Biochemist: The target is a sulfate transporter from Geomonas.

Target sequence: MDELTIESWQDPAAPGALGMKLTGSVTIAQAAGLKDELVAALGKGKDLKLDVSQVSEIDLTGLQLLEATHRSATLAGKLFCLEIGGNRAYLDTVEAAGFRRHMGCKHDTKNTCIWVGGDY

Starting minibinder sequence: RSEKERREYAEAQLKQFKIIVLRLEDQGENEVADELEEELKDLEDEIDSDELDYKKLKKILKKIFKIMWPLGDDGDEFVKEMFDFFEDELD

Computed backbone of the complex, before any changes:
């Protein structure tokens, strides 16, 4: 069974933000556990910085979780930012799933749409 | 979105759902995989139809979504946001 490691910390440069890092697989096998962690993080009422640079594989359920996290943060008036680090597995899946955006999302009130940009 | 753009998006989703079926089978989740695959046949048939039925397409995707994300009550706002994204992309 593929593994996912989830790390969380208080961002020392921004005390109002929570840092989170995903290492490994983000697929349907990990989806329920990751959902719980994302919901818990959102419940802390802080901005969220999520590092996906070390994700080795991701499927549509992983992308769905990221979009739901972004929408939920926006509704709560909080920022959600991704650190991609040029992750090819992530970027290829975003492209294949049709999630890539050249312009902002409907819910991007602060130009933080997670599907815009990147080195595809 | 034009009808062509809706078909292309639905086709991309279909391809991704087929990957998920294979993953579920590899995990021994055969009942869930079989249930999902049945709905994917309906999705593929609608994508291939001469006249895309938008309401039927949304209904099929909602069934697929419920299989992949077993929801509690309608009050699970996080899961609702996941499904709202799918609906928005079809509009």
């Amino acid at each position: 069974m593929d593994e996912l490691t989830i790390e969380s910390w208080q961002d020392p440069a921004a005390p109002g933000a929570l840092g989170m890092k995903l290492t490994g697989s983000v697929t349907i096998a990990q989806a329920a556990g990751l959902k719980d962690e994302l919901v818990a993080a959102l419940g802390k009422g802080k901005d969220l910085k999520l590092d996906v640079s070390q994700v080795s594989e991701i499927d549509l359920t992983g992308l769905q979780l990221l979009e739901a996290t972004h929408r939920s943060a926006t509704l709560a008036g909080k920022l959600f930012c991704l650190e991609i680090g040029g992750n090819r597995a992530y970027l290829d899946t975003v492209e294949a799933a049709g999630f890539r955006r050249h312009m902002g999302c409907k819910h991007d009130t602060k130009n933080t749409c997670i599907w815009v940009g990147g080195d595809y | 979105r034009s009808e062509k753009e809706r078909r292309e998006y639905a086709e991309a989703q279909l391809k991704q759902f087929k990957i998920i079926v294979l993953r579920l089978e590899d995990q021994g989740e055969n009942e869930v995989a079989d249930e999902l695959e049945e709905e994917l046949k309906d999705l593929e048939d609608e994508i291939d139809s001469d006249e895309l039925d938008y309401k039927k397409l949304k209904k099929i995707l909602k069934k697929i979504f419920k299989i992949m994300w077993p929801l509690g009550d309608d009050g699970d706002e996080f899961v609702k946001e996941m499904f709202d994204f799918f609906e928005d992309e079809l509009d």

Structural biologist: All structures and binding outcomes here are predictions, with no measurements behind them.

Biochemist: The first mutant combines F78L and D88K. Binder F78, on helix 4, sits against target K35, V39, L42, L65, A68 and T69, while binder D88 forms a salt bridge with target R71 and touches K106. Would these changes likely compromise the binder's hold?

Structural biologist: Yes, likely severely, so the starting design remains the current lead. No reliable bound arrangement emerges. Leucine may underfill a largely hydrophobic patch and lysine may repel target R71, but their effects cannot be separated.

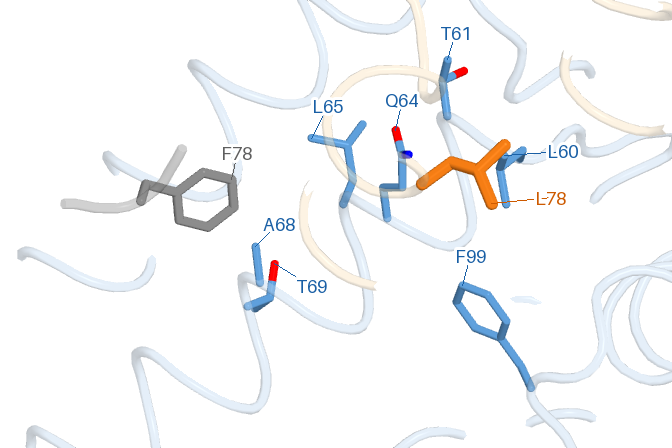
F78L overlaid on the lead's pose near target L65, A68 and T69, with the old side chain gray, the new one orange and target residues blue. These views use one predicted model apiece and draw its polar contacts as dashes; only those that persist from model to model count as bonds in the text.

Biochemist: Binder E81, also on helix 4, touches target A68 and L75 and pairs with R71. What does E81Q do to predicted binding?

Structural biologist: It weakens it sharply, and the binder cannot be placed with confidence. Glutamine keeps roughly the size but removes the charge, which suggests the salt bridge matters.

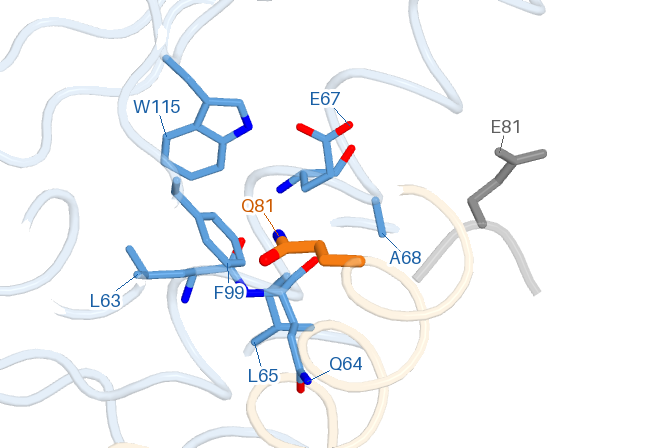
E81Q overlaid on the lead's pose near target Q64, E67 and A68.

Biochemist: On binder helix 1, Q16 touches target L60 and A97, while R23 lies against target T27 and I28 and bridges to E57 and D59. True or false: relative to the current lead, Q16E with R23Q is expected to favor binding.

Structural biologist: False; the pair is expected to disfavor it strongly. No convincing complex forms. Losing the positive partner of two acidic residues is a plausible cause, though placing glutamate against nonpolar residues could also contribute.

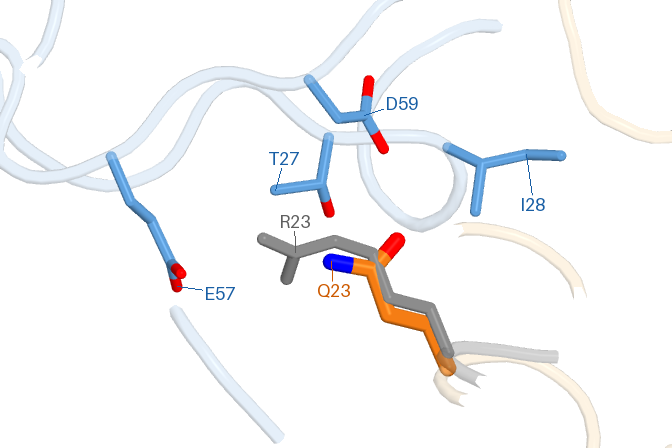
R23Q overlaid on the lead's pose near target T27, I28, E57 and D59.

Biochemist: Binder F17, on helix 1, rests on target L60, and binder D88 meets target R71 and K106. Are F17L and D88P together tolerated without loss of predicted affinity?

Structural biologist: No, predicted affinity falls steeply, and the binder's placement becomes uncertain. Proline removes a negative charge and may distort helix 4, while leucine offers less surface than phenylalanine. Either could be responsible.

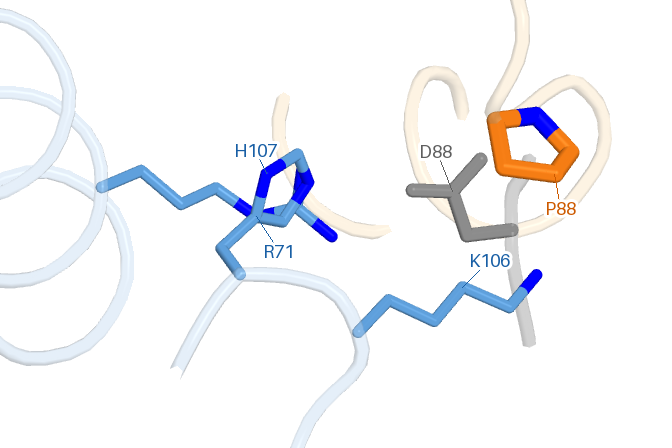
D88P overlaid on the lead's pose near target R71, K106 and H107.

Biochemist: Binder A12, on helix 1, touches target A97. Would A12W likely loosen the hold?

Structural biologist: Yes, probably by a lot. Tryptophan reaches target L60, A96 and A97, and binder Y9 and F65 pick up target A97 and Q64, respectively. However, binder Q13 loses its hydrogen bond to the target's A97 backbone, and binder Q16 also slips off A97. The bulky ring seems to disrupt a close fit that the added contacts cannot replace.

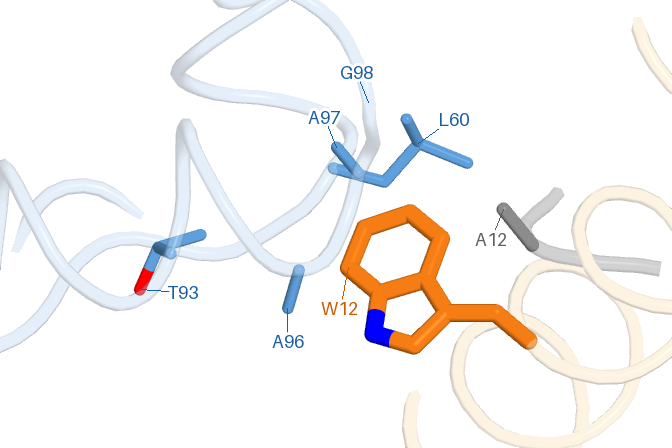
A12W beside target L60, A96 and A97.

Biochemist: On helix 4, binder F86 touches target Q64, and binder D88 pairs with target R71. What do F86Q and D88E do to modelled binding?

Structural biologist: They weaken it greatly, leaving no dependable pose. Glutamate keeps the charge, so losing the aromatic ring is a tempting explanation, but neither change is tested alone.

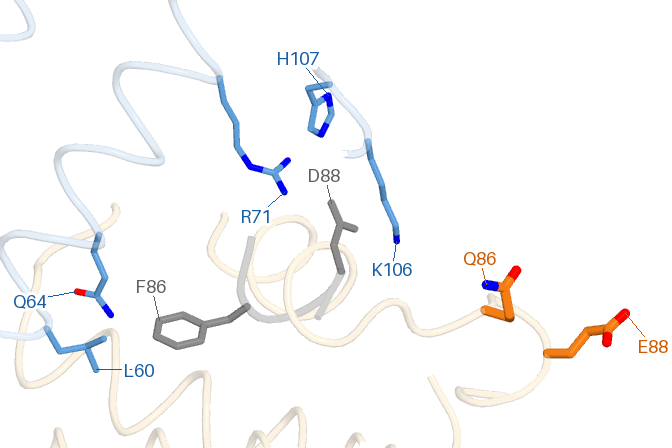
F86Q and D88E overlaid on the lead's pose near target Q64, R71 and K106.

Biochemist: Binder Q16 contacts target L60 and A97, and I20, a turn along helix 1, contacts target I28. True or false: Q16F with I20L would improve predicted binding.

Structural biologist: False; predicted binding is far poorer. The pose is too uncertain to assign contacts. Both new residues are hydrophobic, so the difficulty may be shape, at either position.

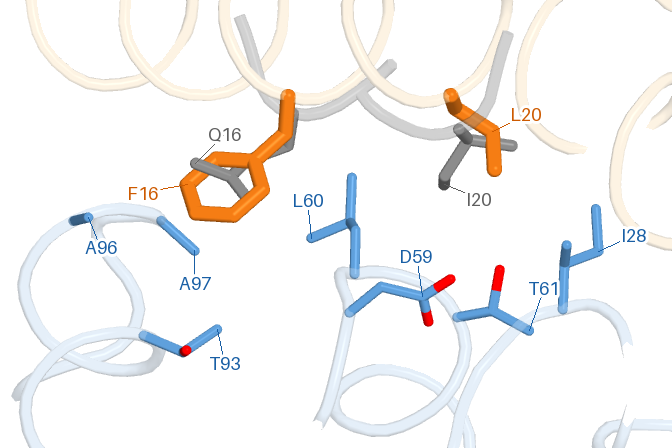
Q16F and I20L near target I28, L60 and A97.

Biochemist: Is I20Y alone, at that same contact with target I28, tolerated without loss of computed affinity?

Structural biologist: No, the computed loss is large, with no trustworthy placement. Tyrosine is probably too long or too polar for this spot. The starting design is still the current lead.

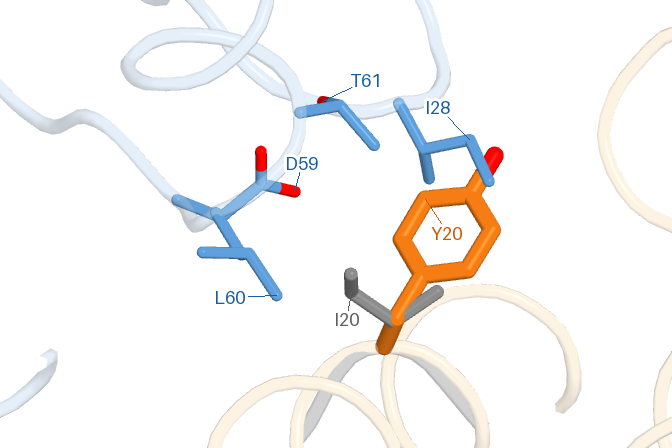
I20Y overlaid on the lead's pose near target I28, D59, L60 and T61.

Biochemist: Binder F85, on helix 4, leans on target E67 and F99. Would F85G likely compromise the hold?

Structural biologist: Unlikely; the hold would probably tighten, and this mutant becomes the current lead. Glycine only grazes target E67 and R71, and binder F86 loses contact with target Q64. The contacts don't explain the gain, though the ring may have been crowding the charged E67.

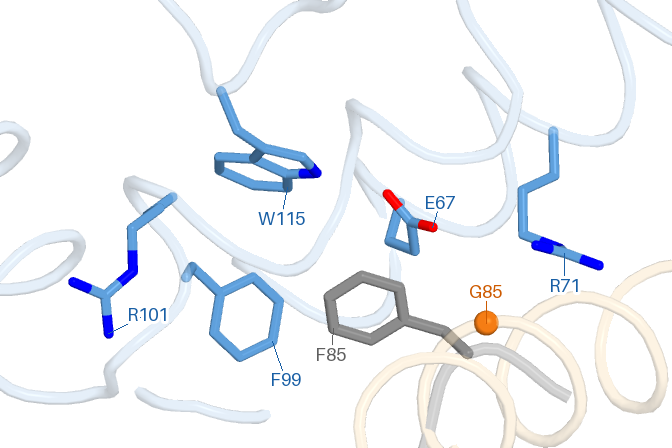
F85G near target E67, R71 and F99.

Biochemist: Binder W69, in a loop, touches target A31, T61 and L65 and hydrogen-bonds to Q64. With F85G carried forward, what does W69F do to predicted binding?

Structural biologist: It weakens it. Phenylalanine keeps target A31 and T61 but loses L65 and the hydrogen bond. Binder R23 and Q27 also lose their packing against target D59 and A29, respectively. Tryptophan's larger ring and its NH both seem useful here.

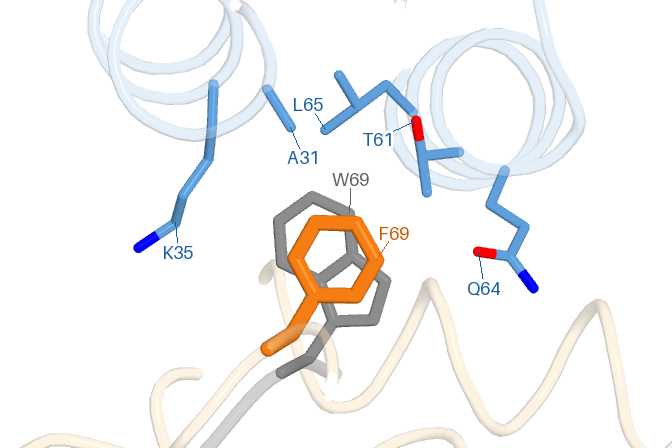
W69F among target A31, T61, Q64 and L65.

Biochemist: Binder F78 now contacts target K35, V39, L42, A68 and T69, and its neighbor V79 touches target K35. True or false: F78I with V79T is expected to favor binding over the current lead.

Structural biologist: False; it is expected to disfavor binding. Isoleucine trades target A68 for L38, and threonine only brushes K35. Binder F65, M68 and W69 gain contacts, but W69 loses its hydrogen bond, and R23 and Q27 lose some packing. The interface may settle less favorably, through either change.

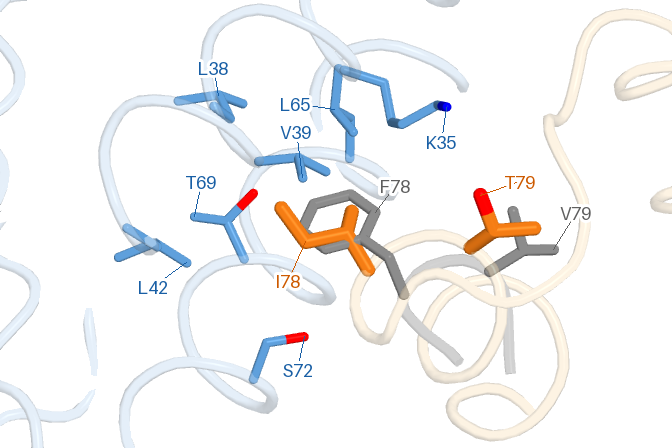
F78I and V79T near target K35, L38, V39 and L42.

Biochemist: In that same patch, is F78H alone tolerated without loss of predicted affinity?

Structural biologist: No, predicted affinity drops. Histidine hydrogen-bonds to target T69 and S72 but gives up L42. Binder V79 and M82 lose target K35 and Q64, respectively, and binder R1 approaches the like-charged target R101. The new hydrogen bonds apparently fail to repay the lost packing.

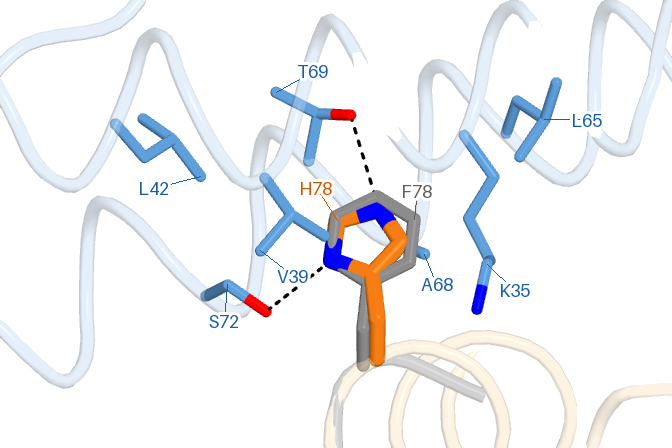
F78H near target V39, L42, T69 and S72.

Biochemist: Binder D84, on helix 4, only skims target R71. Would D84E likely compromise the hold?

Structural biologist: Unlikely; the hold probably stays about the same, and the change is not kept. The longer glutamate forms a salt bridge with target R71, but binder E81 and D88 already engage that arginine, so another partner may add little.

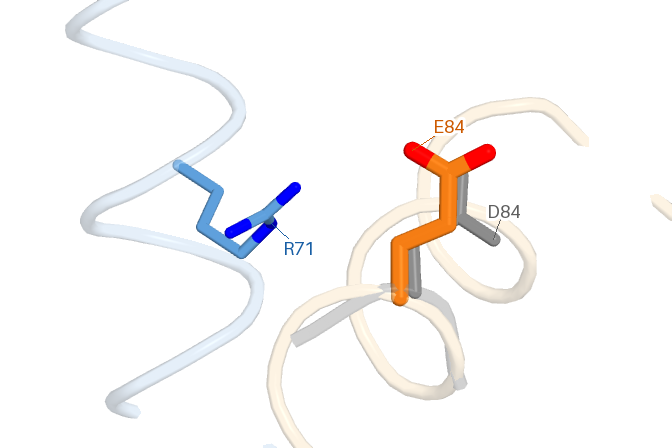
D84E beside target R71.

Biochemist: Binder M82, on helix 4, nestles against target Q64, L65 and A68. What does M82N do to computed binding?

Structural biologist: It weakens it. Asparagine retains only target A68. Binder F78 gains target S72, but binder V79 loses target K35. A short polar side chain probably cannot fill the space that methionine occupies.

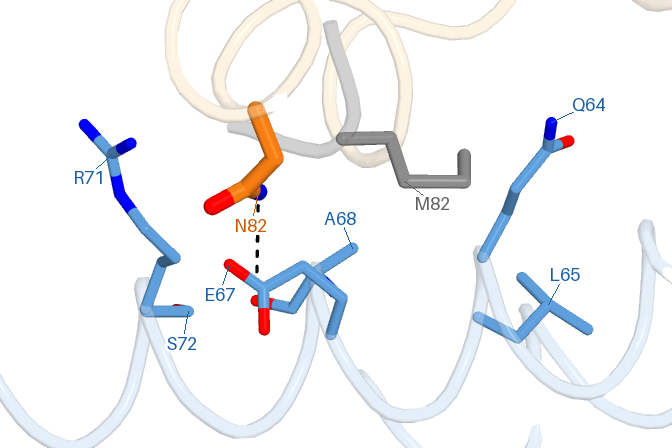
M82N near target Q64, L65 and A68.

Biochemist: Binder Y9, on helix 1, lightly touches target A97 and G98, while binder F78 covers the patch around target V39 and L42. True or false: Y9M with F78Q is predicted to favor binding.

Structural biologist: False; the prediction is much weaker binding. Methionine just brushes target G98. Glutamine keeps target K35 and V39 and hydrogen-bonds to T69, but loses L42 and A68, and binder V79 comes off K35. As with F78H, polarity may be a poor substitute for packing, although Y9M could share the blame.

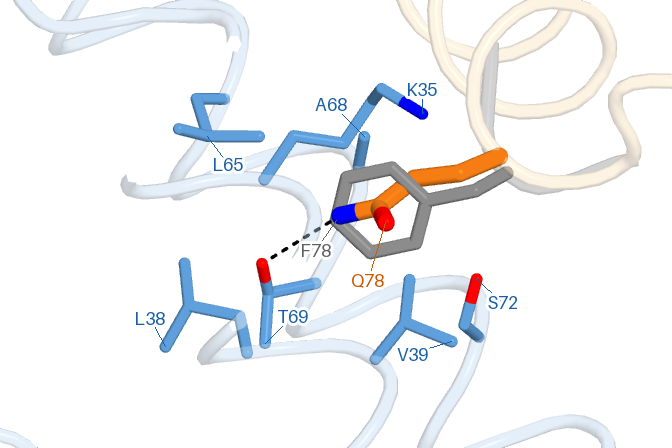
F78Q near target K35, V39, A68 and T69.

Biochemist: In the current lead, neither binder R1, at the N-terminus, nor E89, on helix 4, contacts the target consistently. Are R1S and E89R tolerated without loss of predicted affinity?

Structural biologist: Yes, and predicted affinity even improves, making this the current lead. Serine makes no lasting contact. The new arginine forms a salt bridge with target E67, lies against F99 and hydrogen-bonds to its backbone, despite the positive target R101 nearby. That points toward E89R, though no mutant separates it from R1S.

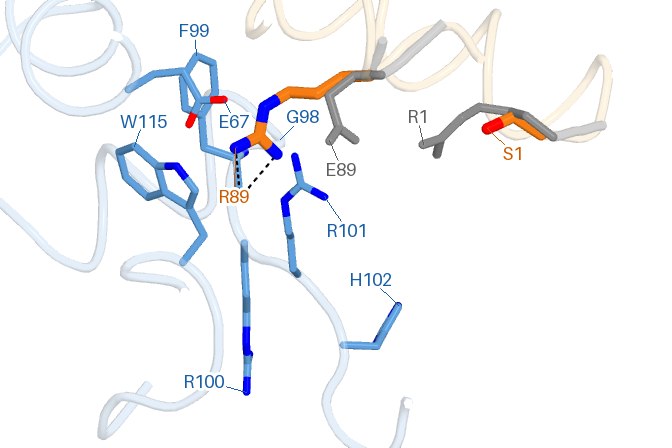
E89R and R1S, with target E67, F99 and R101.

Biochemist: Which design is best overall?

Structural biologist: The one carrying R1S, F85G and E89R. It is predicted to bind far better than the starting design, with a confidently modelled interface.

Final sequence: SSEKERREYAEAQLKQFKIIVLRLEDQGENEVADELEEELKDLEDEIDSDELDYKKLKKILKKIFKIMWPLGDDGDEFVKEMFDGFEDRLD

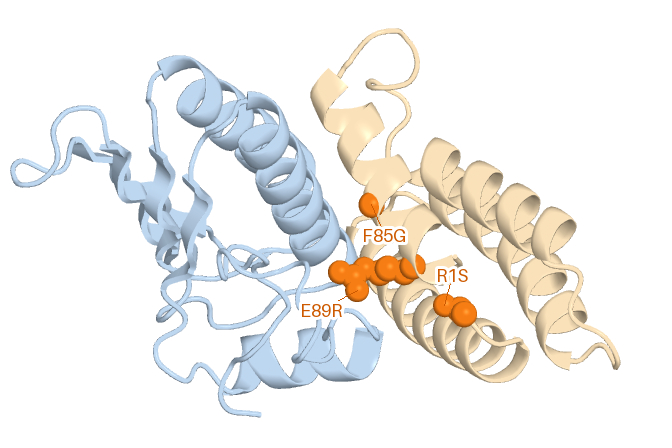
The final complex, with the target pale blue, the binder pale orange and side chains that differ from the start as orange spheres.

Biochemist: So what does this target want from a binder?

Structural biologist: The predictions favor closely fitted hydrophobic contacts bordered by complementary charges. Binder F78 and M82 supply nonpolar bulk around target V39, L42, L65 and A68, while binder W69 adds a broad ring and a hydrogen bond to target Q64. On helix 1, they favor a small residue at 12, Q13 reaching the target's A97 backbone, and isoleucine at 20 against target I28.

Among charges, they favor glutamate at binder 81 facing target R71. They also favor binder R23 facing target E57 and D59, and binder R89 facing target E67, though both rest on paired changes. At binder 85, glycine does better than phenylalanine.

They disfavor large aromatics at binder 12 or 20, polar replacements at 78 or 82, a smaller ring at 69 and neutralizing 81. Added contacts alone are a poor guide, especially when they displace existing ones.